Target, photosystem I assembly protein Ycf3: MPRSNRNDNFIDKSFTVMADLIVKLLPINARAKEAYVYYRDGLSAQNDGDYAEALENYEESLKLEENPIDRGETLKNMAIIYMSNGEEDRALATYQKALDENPKQPSCLKNMGLIFEKRGRTAEEEGRRDDADGWFDQAAEVWTQAVRLNPGGYLDIENWLKSTGRSNVDVYF

Starting nanobody, numbered sequentially along the chain: QLQLVESGGGLVQAGGSMRLSCAASRNLGKYSTGWHRQAPGKQRELVAKIVLLYLYYADSVKGRFTISRDNTKNTVYLQMNSLKVEDTAVYYCAARSLGTSKTYWGQGTQVTVSS

The two are predicted to dock like this:
């Protein structure tokens, strides 16, 4: 649902009150409630660009999170921060951890492909054609999965796969 | 360093079945893993692989071969059914950590399908 861009208004307040009511009414343990608070504070800090604070909150959330879907989402957000900071190997490792917890996260696969495609272009510019093709093949592998998990959500990636001759890869779930 | 050791190859009649195993020296959970084959006078070709969420098969083996992985045993398998003479090749296990260009290869195991 798109957020209102009006004043910090009744809608934002109503959403917070509803989330608090759901937490109070559901039979969930205090550990899960505390994890959600850390996750929410981490997400807020990330949206504000306070990446050190975001990572601290996400790390605290992970200590408490038991649900693999929640753990996968927290790890994905941490990987996005590492990627934004230029820590590509750390981002790739963290995206992989996120997919180990929850394999149905097309945004992880999309972002891993961005790193691979960039490495392919770099190798190409340096005259290392075989390395470049290897990187582009890895991009195609993860991007094909992302497109299949979210059909129609990645039209630019679909176009890249066609234009590079990599759209004919058959994969089986 | 990752070491890969294939086993299970040999001689089999056409129409038969065979299972190849690839034992790894460490956990394969962070690797793309798969099987390649090289027939006499041919270039090495990808047969099957596991990449993150799903499995890939070459058109020539779809419906006949099944790749699987047991991470608790650090082992990748290739179940080959309805074997044809054209499947005769040296079969290689391969693994690559995602985000790297280094591929680890096993020594290969010969599969010979007789008519």
């Amino acid at each position: 649902m798109p957020r209102s861009n009006r004043n910090d208004n009744f809608i934002d307040k109503s959403f917070t009150v509803m989330a608090d009511l759901i937490v109070k009414l559901l039979p969930i343990n205090a550990r899960a409630k505390e994890a959600y608070v850390y996750y929410r504070d981490g997400l807020s800090a990330q949206n504000d660009g306070d990446y050190a604070e975001a990572l601290e909150n996400y790390e605290e959330s992970l200590k408490l999170e038991e649900n693999p879907i929640d753990r996968g989402e927290t790890l994905k957000n941490m990987a996005i921060i590492y990627m934004s900071n230029g820590e590509e190997d750390r981002a790739l490792a963290t995206y992989q951890k996120a997919l180990d917890e929850n394999p149905k996260q097309p945004s992880c696969l999309k972002n891993m492909g961005l790193i691979f495609e960039k490495r392919g272009r770099t190798a190409e510019e340096e005259g290392r054609r075989d390395d470049a093709d290897g990187w582009f093949d890895q991009a195609a592998e993860v991007w094909t999965q992302a497109v299949r998990l979210n059909p129609g959500g990645y039209l630019d990636i679909e176009n890249w796969l066609k234009s590079t001759g990599r759209s004919n890869v058959d994969v089986y779930f | 360093q990752l070491q890969l050791v294939e086993s299970g190859g040999g001689l089999v009649q056409a129409g038969g079945s065979m299972r190849l195993s690839c034992a790894a020296s460490r956990n394969l959970g962070k690797y793309s893993t798969g099987w390649h084959r090289q027939a006499p006078g041919k270039q090495r070709e990808l047969v099957a692989k596991i990449v993150l969420l799903y499995l890939y098969y070459a058109d020539s083996v779809k419906g006949r071969f099944t790749i699987s992985r047991d991470n608790t045993k650090n082992t990748v398998y290739l179940q080959m059914n309805s074997l044809k003479v054209e499947d005769t090749a040296v079969y290689y296990c391969a693994a690559r950590s995602l985000g790297t260009s280094k591929t680890y290869w096993g020594q290969g195991t010969q599969v010979t399908v007789s008519s």

All structures and outcomes below are computed predictions, not experimental measurements.

## Step 1: Tyr54Met

The binder's Tyr54, in CDR2, rests against target Gln145, Val171 and Phe173. With methionine here, predicted affinity is lower, and the starting design remains the parent sequence. The variant has no reliable binding pose, possibly because a flexible chain replaces a flat ring.

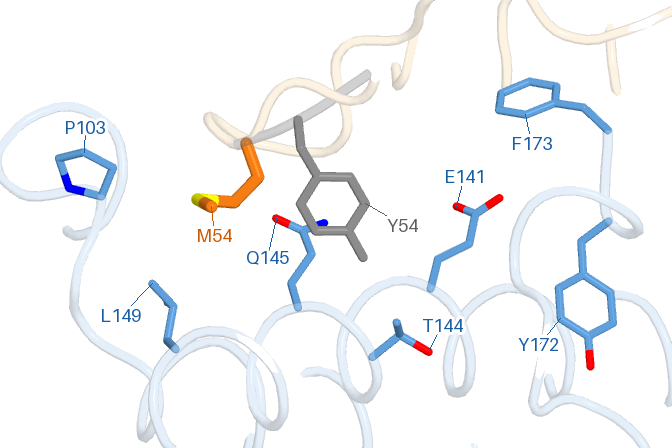
Tyr54Met near target Gln145 and Phe173, with the old side chain gray, the new one orange and target residues blue. Each close-up shows one of several predicted models, with close polar atoms joined by dashes; the discussion ignores those that don't recur across predictions.

## Step 2: Val51Asn, Tyr54Met, Thr100Lys

Tyr54Met recurs alongside edits to Val51 (CDR2), which touches target Glu141, and Thr100 (CDR3), whose backbone hydrogen-bonds to target Gln138. The variant is expected to be a weaker binder and is dropped. Its placement is uncertain, and Tyr54Met alone could account for the decline.

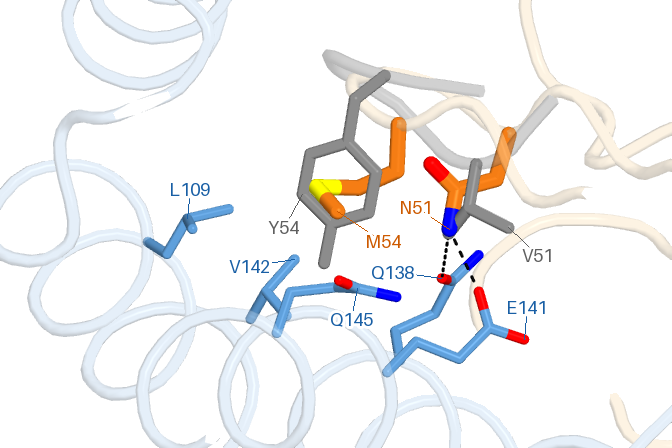
Tyr54Met and Val51Asn near target Glu141 and Gln145, with the parent overlaid on the new pose.

## Step 3: Tyr56Lys, Leu98Asp, Gly99His

In CDR2, Tyr56 contacts target Val169 and Asp170. In CDR3, Leu98 meets target Met112, and the Gly99 backbone hydrogen-bonds to target Arg119 and Gln138. Predicted affinity is lower, so the parent sequence stands. No dependable pose emerges; putting a charge at leucine's nonpolar contact may contribute.

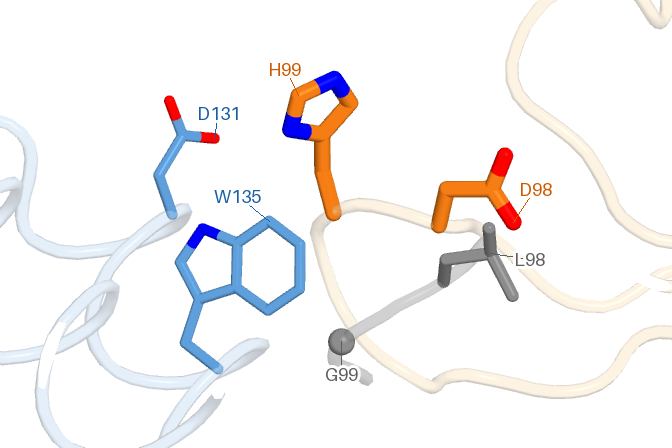
Gly99His and Leu98Asp near target Asp131 and Trp135, with the parent overlaid on the new pose.

## Step 4: Tyr54Ile, Tyr57Phe, Gly99Ile

Binder Tyr54 and Gly99 change together with Tyr57, a CDR2 residue lying against target Tyr172. A weaker binder is expected, and the edits are discarded. The complex cannot be modelled with confidence. Losing the ring at position 54 is again a possible cause.

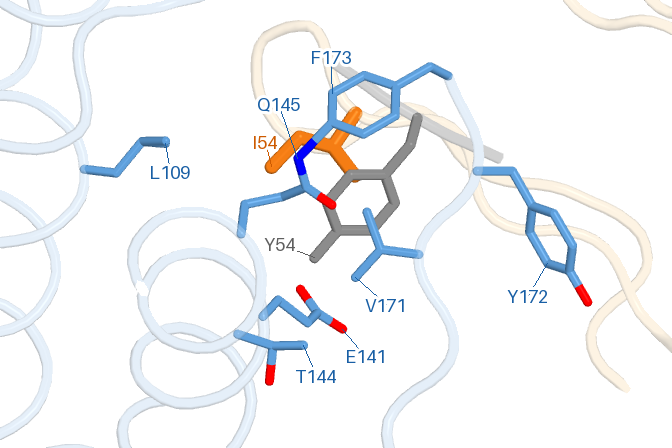
Tyr54Ile near target Gln145, Val171 and Phe173.

## Step 5: Lys49Glu, Tyr57Val, Thr100Trp

Lys49, in CDR2, forms a salt bridge with target Glu141, while binder Tyr57 and Thr100 contact target Tyr172 and Gln138, respectively. Predicted affinity is about the same, and the parent sequence is retained. The binder sits differently: Glu49 pairs with target Lys97 but approaches the like-charged Asp100, Trp100 lies against target Leu99 and Asp100, and Val57 has no lasting partner. The new contacts may offset those lost.

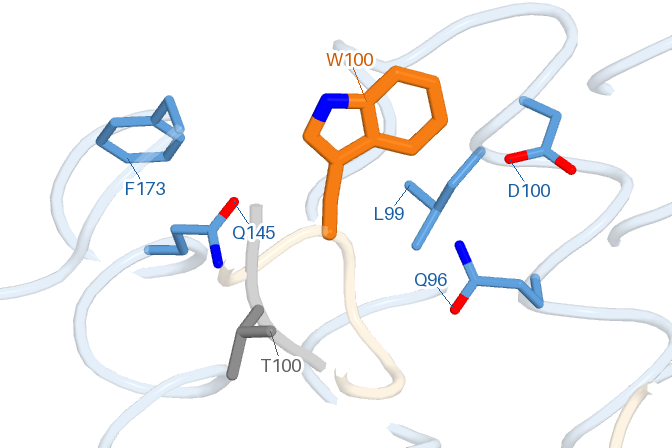
Thr100Trp near target Leu99 and Asp100, with the parent overlaid on the new pose.

## Step 6: Gly29Glu, Gly99Phe

Gly29, in CDR1, has no consistent target contact, and binder Gly99 reaches target Arg119 and Gln138 through its backbone. This variant is expected to be a stronger binder and becomes the parent sequence. The Glu29 backbone hydrogen-bonds to target Gln96, Phe99 covers target Asp89, Leu92 and Ala93, and binder Ser101 gains contact with target Trp135. Laying a ring on this helix plausibly helps, although the edits are not tested separately.

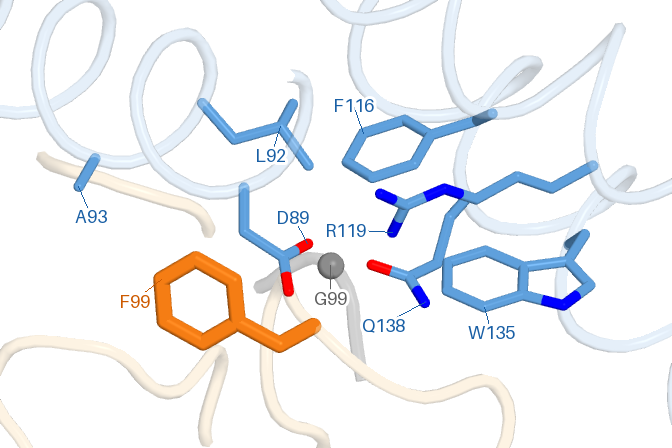
Gly99Phe beside target Asp89, Leu92 and Ala93.

## Step 7: Ser32Thr, Leu53Val, Tyr54Phe

In the current parent, Ser32 (CDR1) touches target Phe173 and Leu53 (CDR2) touches target Asp100. Binder Tyr54 now lies against target Pro103, Leu109 and Gln145 and hydrogen-bonds to the Pro103 backbone. Predicted affinity is much higher, and all three edits are carried forward.

Each position keeps its packing partners, while Val53 adds target Pro103 and framework Leu46 reaches target Val171. Phe54 gives up the hydrogen bond, so this partly nonpolar patch may prefer a ring without a hydroxyl, but no single edit can be credited.

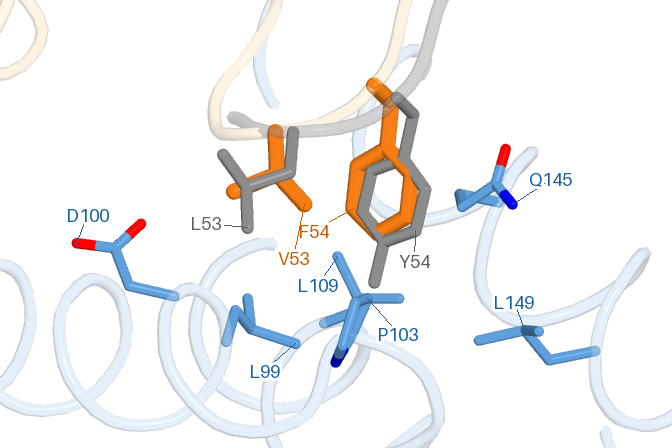
Tyr54Phe and Leu53Val near target Asp100, Pro103, Leu109 and Gln145.

## Step 8: Thr32Ile, Ala94Val

Binder Thr32 and Ala94 (CDR3) both touch Phe173, the target's last residue. Enlarging them lowers predicted affinity, and neither edit is kept. Both still meet Phe173, and Ile32 adds target Glu141, but binder Lys49 loses contacts with target Tyr172 and Phe173, as does Leu46 with target Val171. The combined bulk may shift the target's tail.

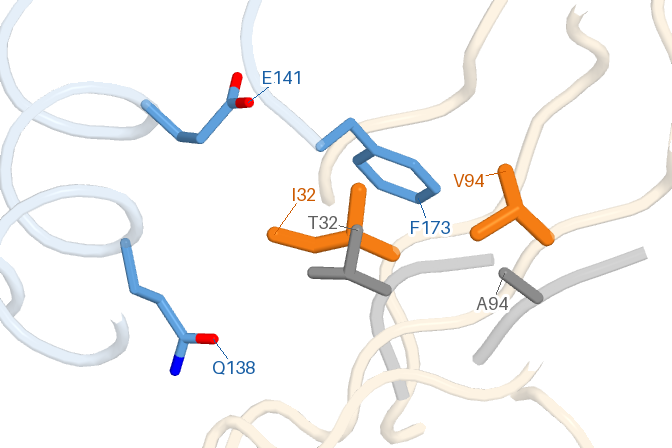
Thr32Ile and Ala94Val near target Glu141 and Phe173.

## Step 9: Tyr56Val

Binder Tyr56 now hydrogen-bonds to the backbone of target Glu141 and rests on target Val169. The valine variant is expected to be a weaker binder and is set aside. Val56 only grazes target Gln145 and Asp170, and binder Arg96 loses its salt bridge to Glu141. A short nonpolar side chain may suit these polar surroundings poorly.

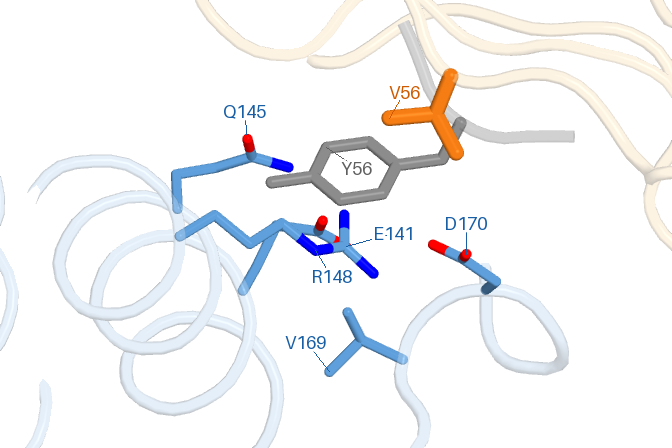
Tyr56Val near target Glu141, Gln145, Val169 and Asp170.

## Step 10: Leu52Phe, Tyr56Thr, Ser101Pro

Besides Tyr56, this step replaces Leu52 (CDR2), which contacts target Gln96 and Met112, and Ser101 (CDR3), which touches target Trp135 and hydrogen-bonds to Gly134 and Gln138. Predicted affinity changes little, so the parent sequence stays. Phe52 adds target Val142, Thr56 meets target Asp170, and Pro101 sits against target Asp131, Gly134 and Trp135. Extra packing may balance the lost hydrogen bonds.

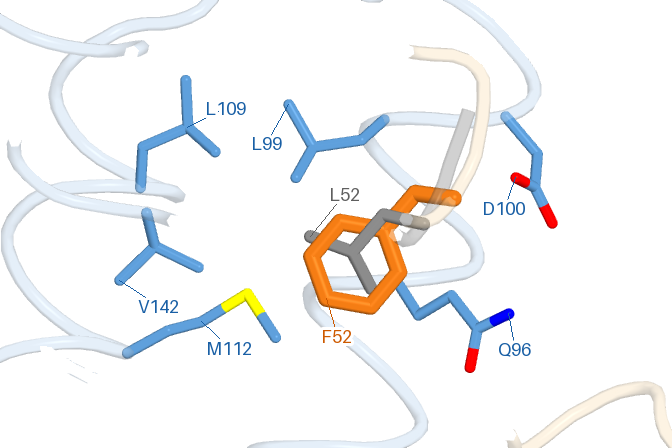
Leu52Phe near target Gln96, Met112 and Val142.

## Step 11: Val53Glu, Tyr56Lys, Arg96Ser

Binder Val53 contacts target Asp100 and Pro103, and Tyr56 contacts target Glu141 and Val169. Arg96, in CDR3, pairs with Glu141 and lies along target Gln138 and Phe173. A much weaker binder is expected, and the variant is rejected. Its pose is unreliable. Removing the arginine and placing an acid near Asp100 could both be costly on this acidic surface.

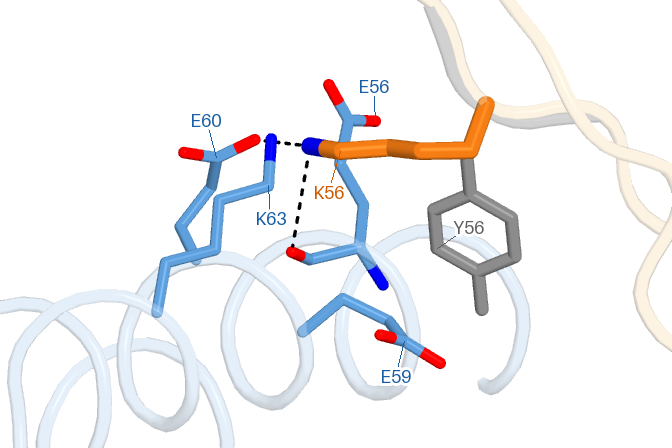
Tyr56Lys near target Glu56, Glu59 and Glu60, with the parent overlaid on the new pose.

## Step 12: Tyr56Ser

The binder's tyrosine beside target Glu141 and Val169 becomes serine. Predicted affinity is essentially unchanged, and the edit is not adopted. Ser56 hydrogen-bonds to target Asp170, which a valine side chain cannot do, suggesting that a hydroxyl matters more here than a ring. The binder's Arg96 salt bridge disappears here too, so that loss alone does not explain step 9.

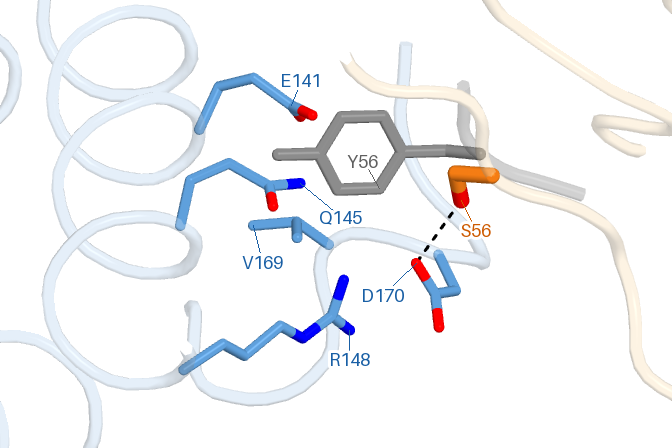
Tyr56Ser near target Glu141, Val169 and Asp170.

## Step 13: Ser101Arg

Binder Ser101 sits against target Trp135, hydrogen-bonding to Gln138 and the Gly134 backbone. With arginine, predicted affinity is much lower, and serine stays. Arg101 preserves those contacts and adds packing, but binder Val51 loses target Glu141, and Val53 loses target Asp100 and Pro103. Accommodating the long side chain may pull CDR2 away.

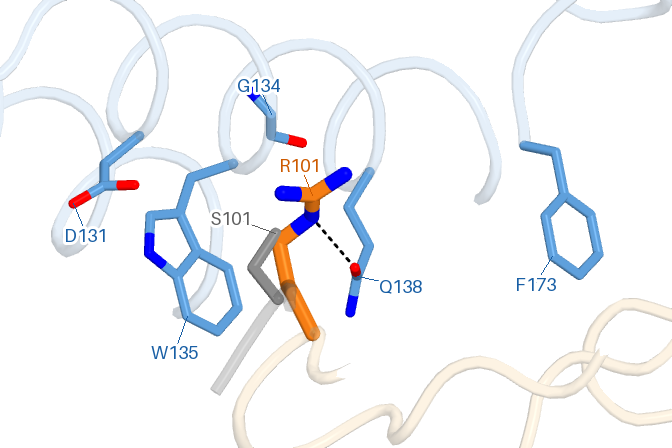
Ser101Arg beside target Gly134, Trp135 and Gln138.

## Step 14: Tyr57His, Thr100Phe, Ser101Met

Binder Ser101 changes along with Tyr57 and Thr100, which only brush target Asp170 and Trp135, respectively. The result is expected to be a much weaker binder and is discarded. His57 and Phe100 make little or no contact. Met101 touches target Gly134 and Trp135 without serine's hydrogen bonds, and binder Lys49 loses its bonds to the backbone of target Val169 and Tyr172. A long residue at 101 is again a plausible cause, though not isolated here.

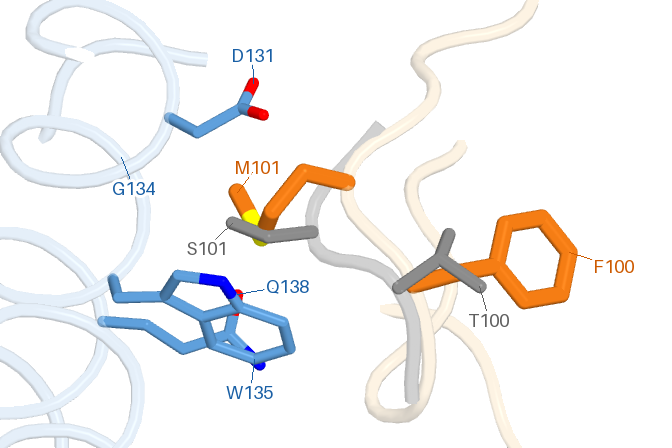
Ser101Met and Thr100Phe near target Gly134 and Trp135.

## Step 15: Ala94Trp

The binder's Ala94 contacts target Phe173. Tryptophan leaves predicted affinity about level and is not carried forward. Trp94 has no persistent target contact, and Phe173 trades binder Thr32 and His36 for Phe54 and a backbone hydrogen bond with Leu55. The target's tail appears to find a comparable alternative arrangement.

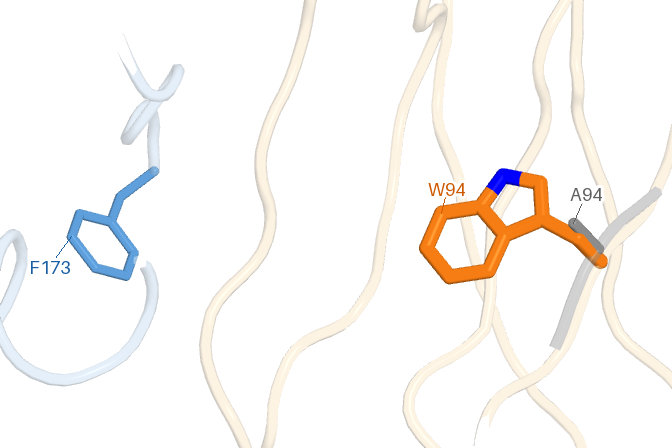
Ala94Trp with target Phe173.

## Step 16: Val51Tyr

Binder Val51 rests against target Glu141. The variant is expected to bind about as well as the parent sequence, which is retained. Tyr51 keeps that contact and hydrogen-bonds to target Gln145 and Arg148, while binder Lys49 loses its bonds to the backbone of the target's tail. Gains and losses may cancel.

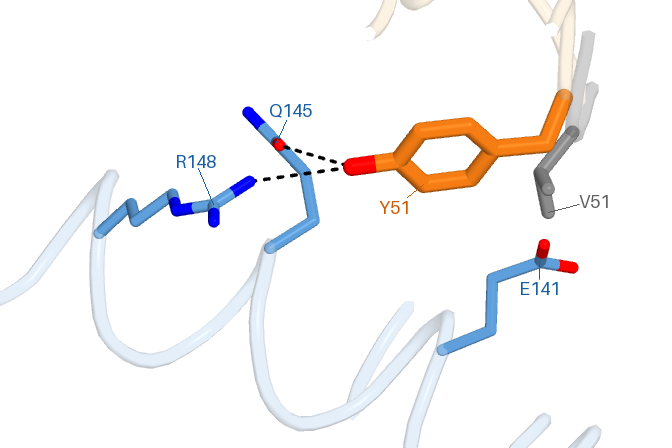
Val51Tyr near target Glu141, Gln145 and Arg148.

## Step 17: Lys30Asp

Lys30, in CDR1, makes only glancing contact with target Gln96. Predicted affinity is higher with aspartate, and the edit is kept. Asp30 touches Gln96 just as lightly, so the contacts do not explain the gain.

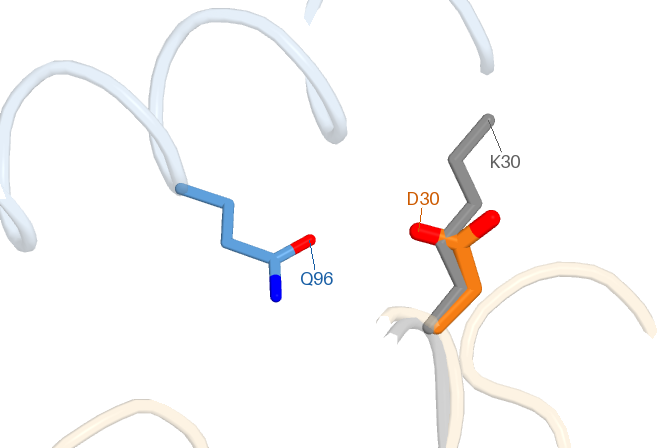
Lys30Asp near target Gln96.

## Final design and what the predictions favor

The best design carries Gly29Glu, Lys30Asp, Ser32Thr, Leu53Val, Tyr54Phe and Gly99Phe, and is expected to be a much stronger binder than the starting nanobody.

Final sequence: QLQLVESGGGLVQAGGSMRLSCAASRNLEDYTTGWHRQAPGKQRELVAKIVLVFLYYADSVKGRFTISRDNTKNTVYLQMNSLKVEDTAVYYCAARSLFTSKTYWGQGTQVTVSS

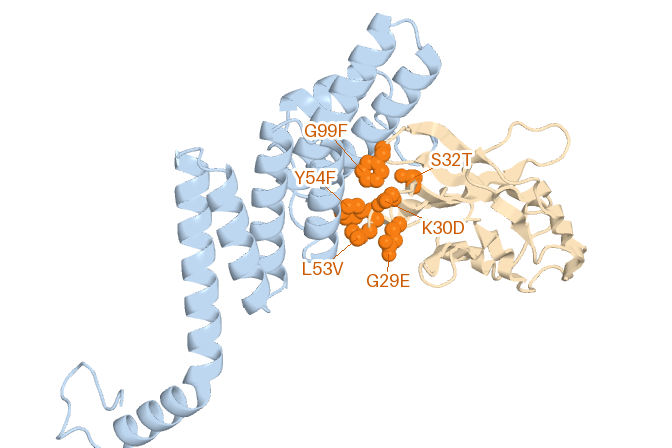
The final complex, with Ycf3 pale blue, the binder pale orange and side chains that differ from the start as orange spheres.

The predictions favor a binder that lays nonpolar side chains across the Ycf3 helices and an adjoining loop: Phe54 at target Pro103 and Leu109, Val53 beside it, and Phe99 at target Leu92. These residues arrive in groups, so their individual shares are unknown. Binder Leu52 and Leu98 extend this surface to target Met112 and Phe116.

Positive residues complement the target's acids, with binder Lys49 and Arg96 pairing with Glu141, and Lys62 with Asp170. Binder Thr32, His36, Leu46, Lys49 and Ala94 hold the target's tail. The models also favor a compact residue such as serine at binder position 101, a hydroxyl-bearing one at 56 and, for unclear reasons, aspartate over lysine at 30.

They disfavor long side chains at 101, methionine at 54, valine at 56, Ile32 combined with Val94, and the joint charge changes at 53, 56 and 96. Larger aromatic residues at 51 or 94 bring no predicted gain.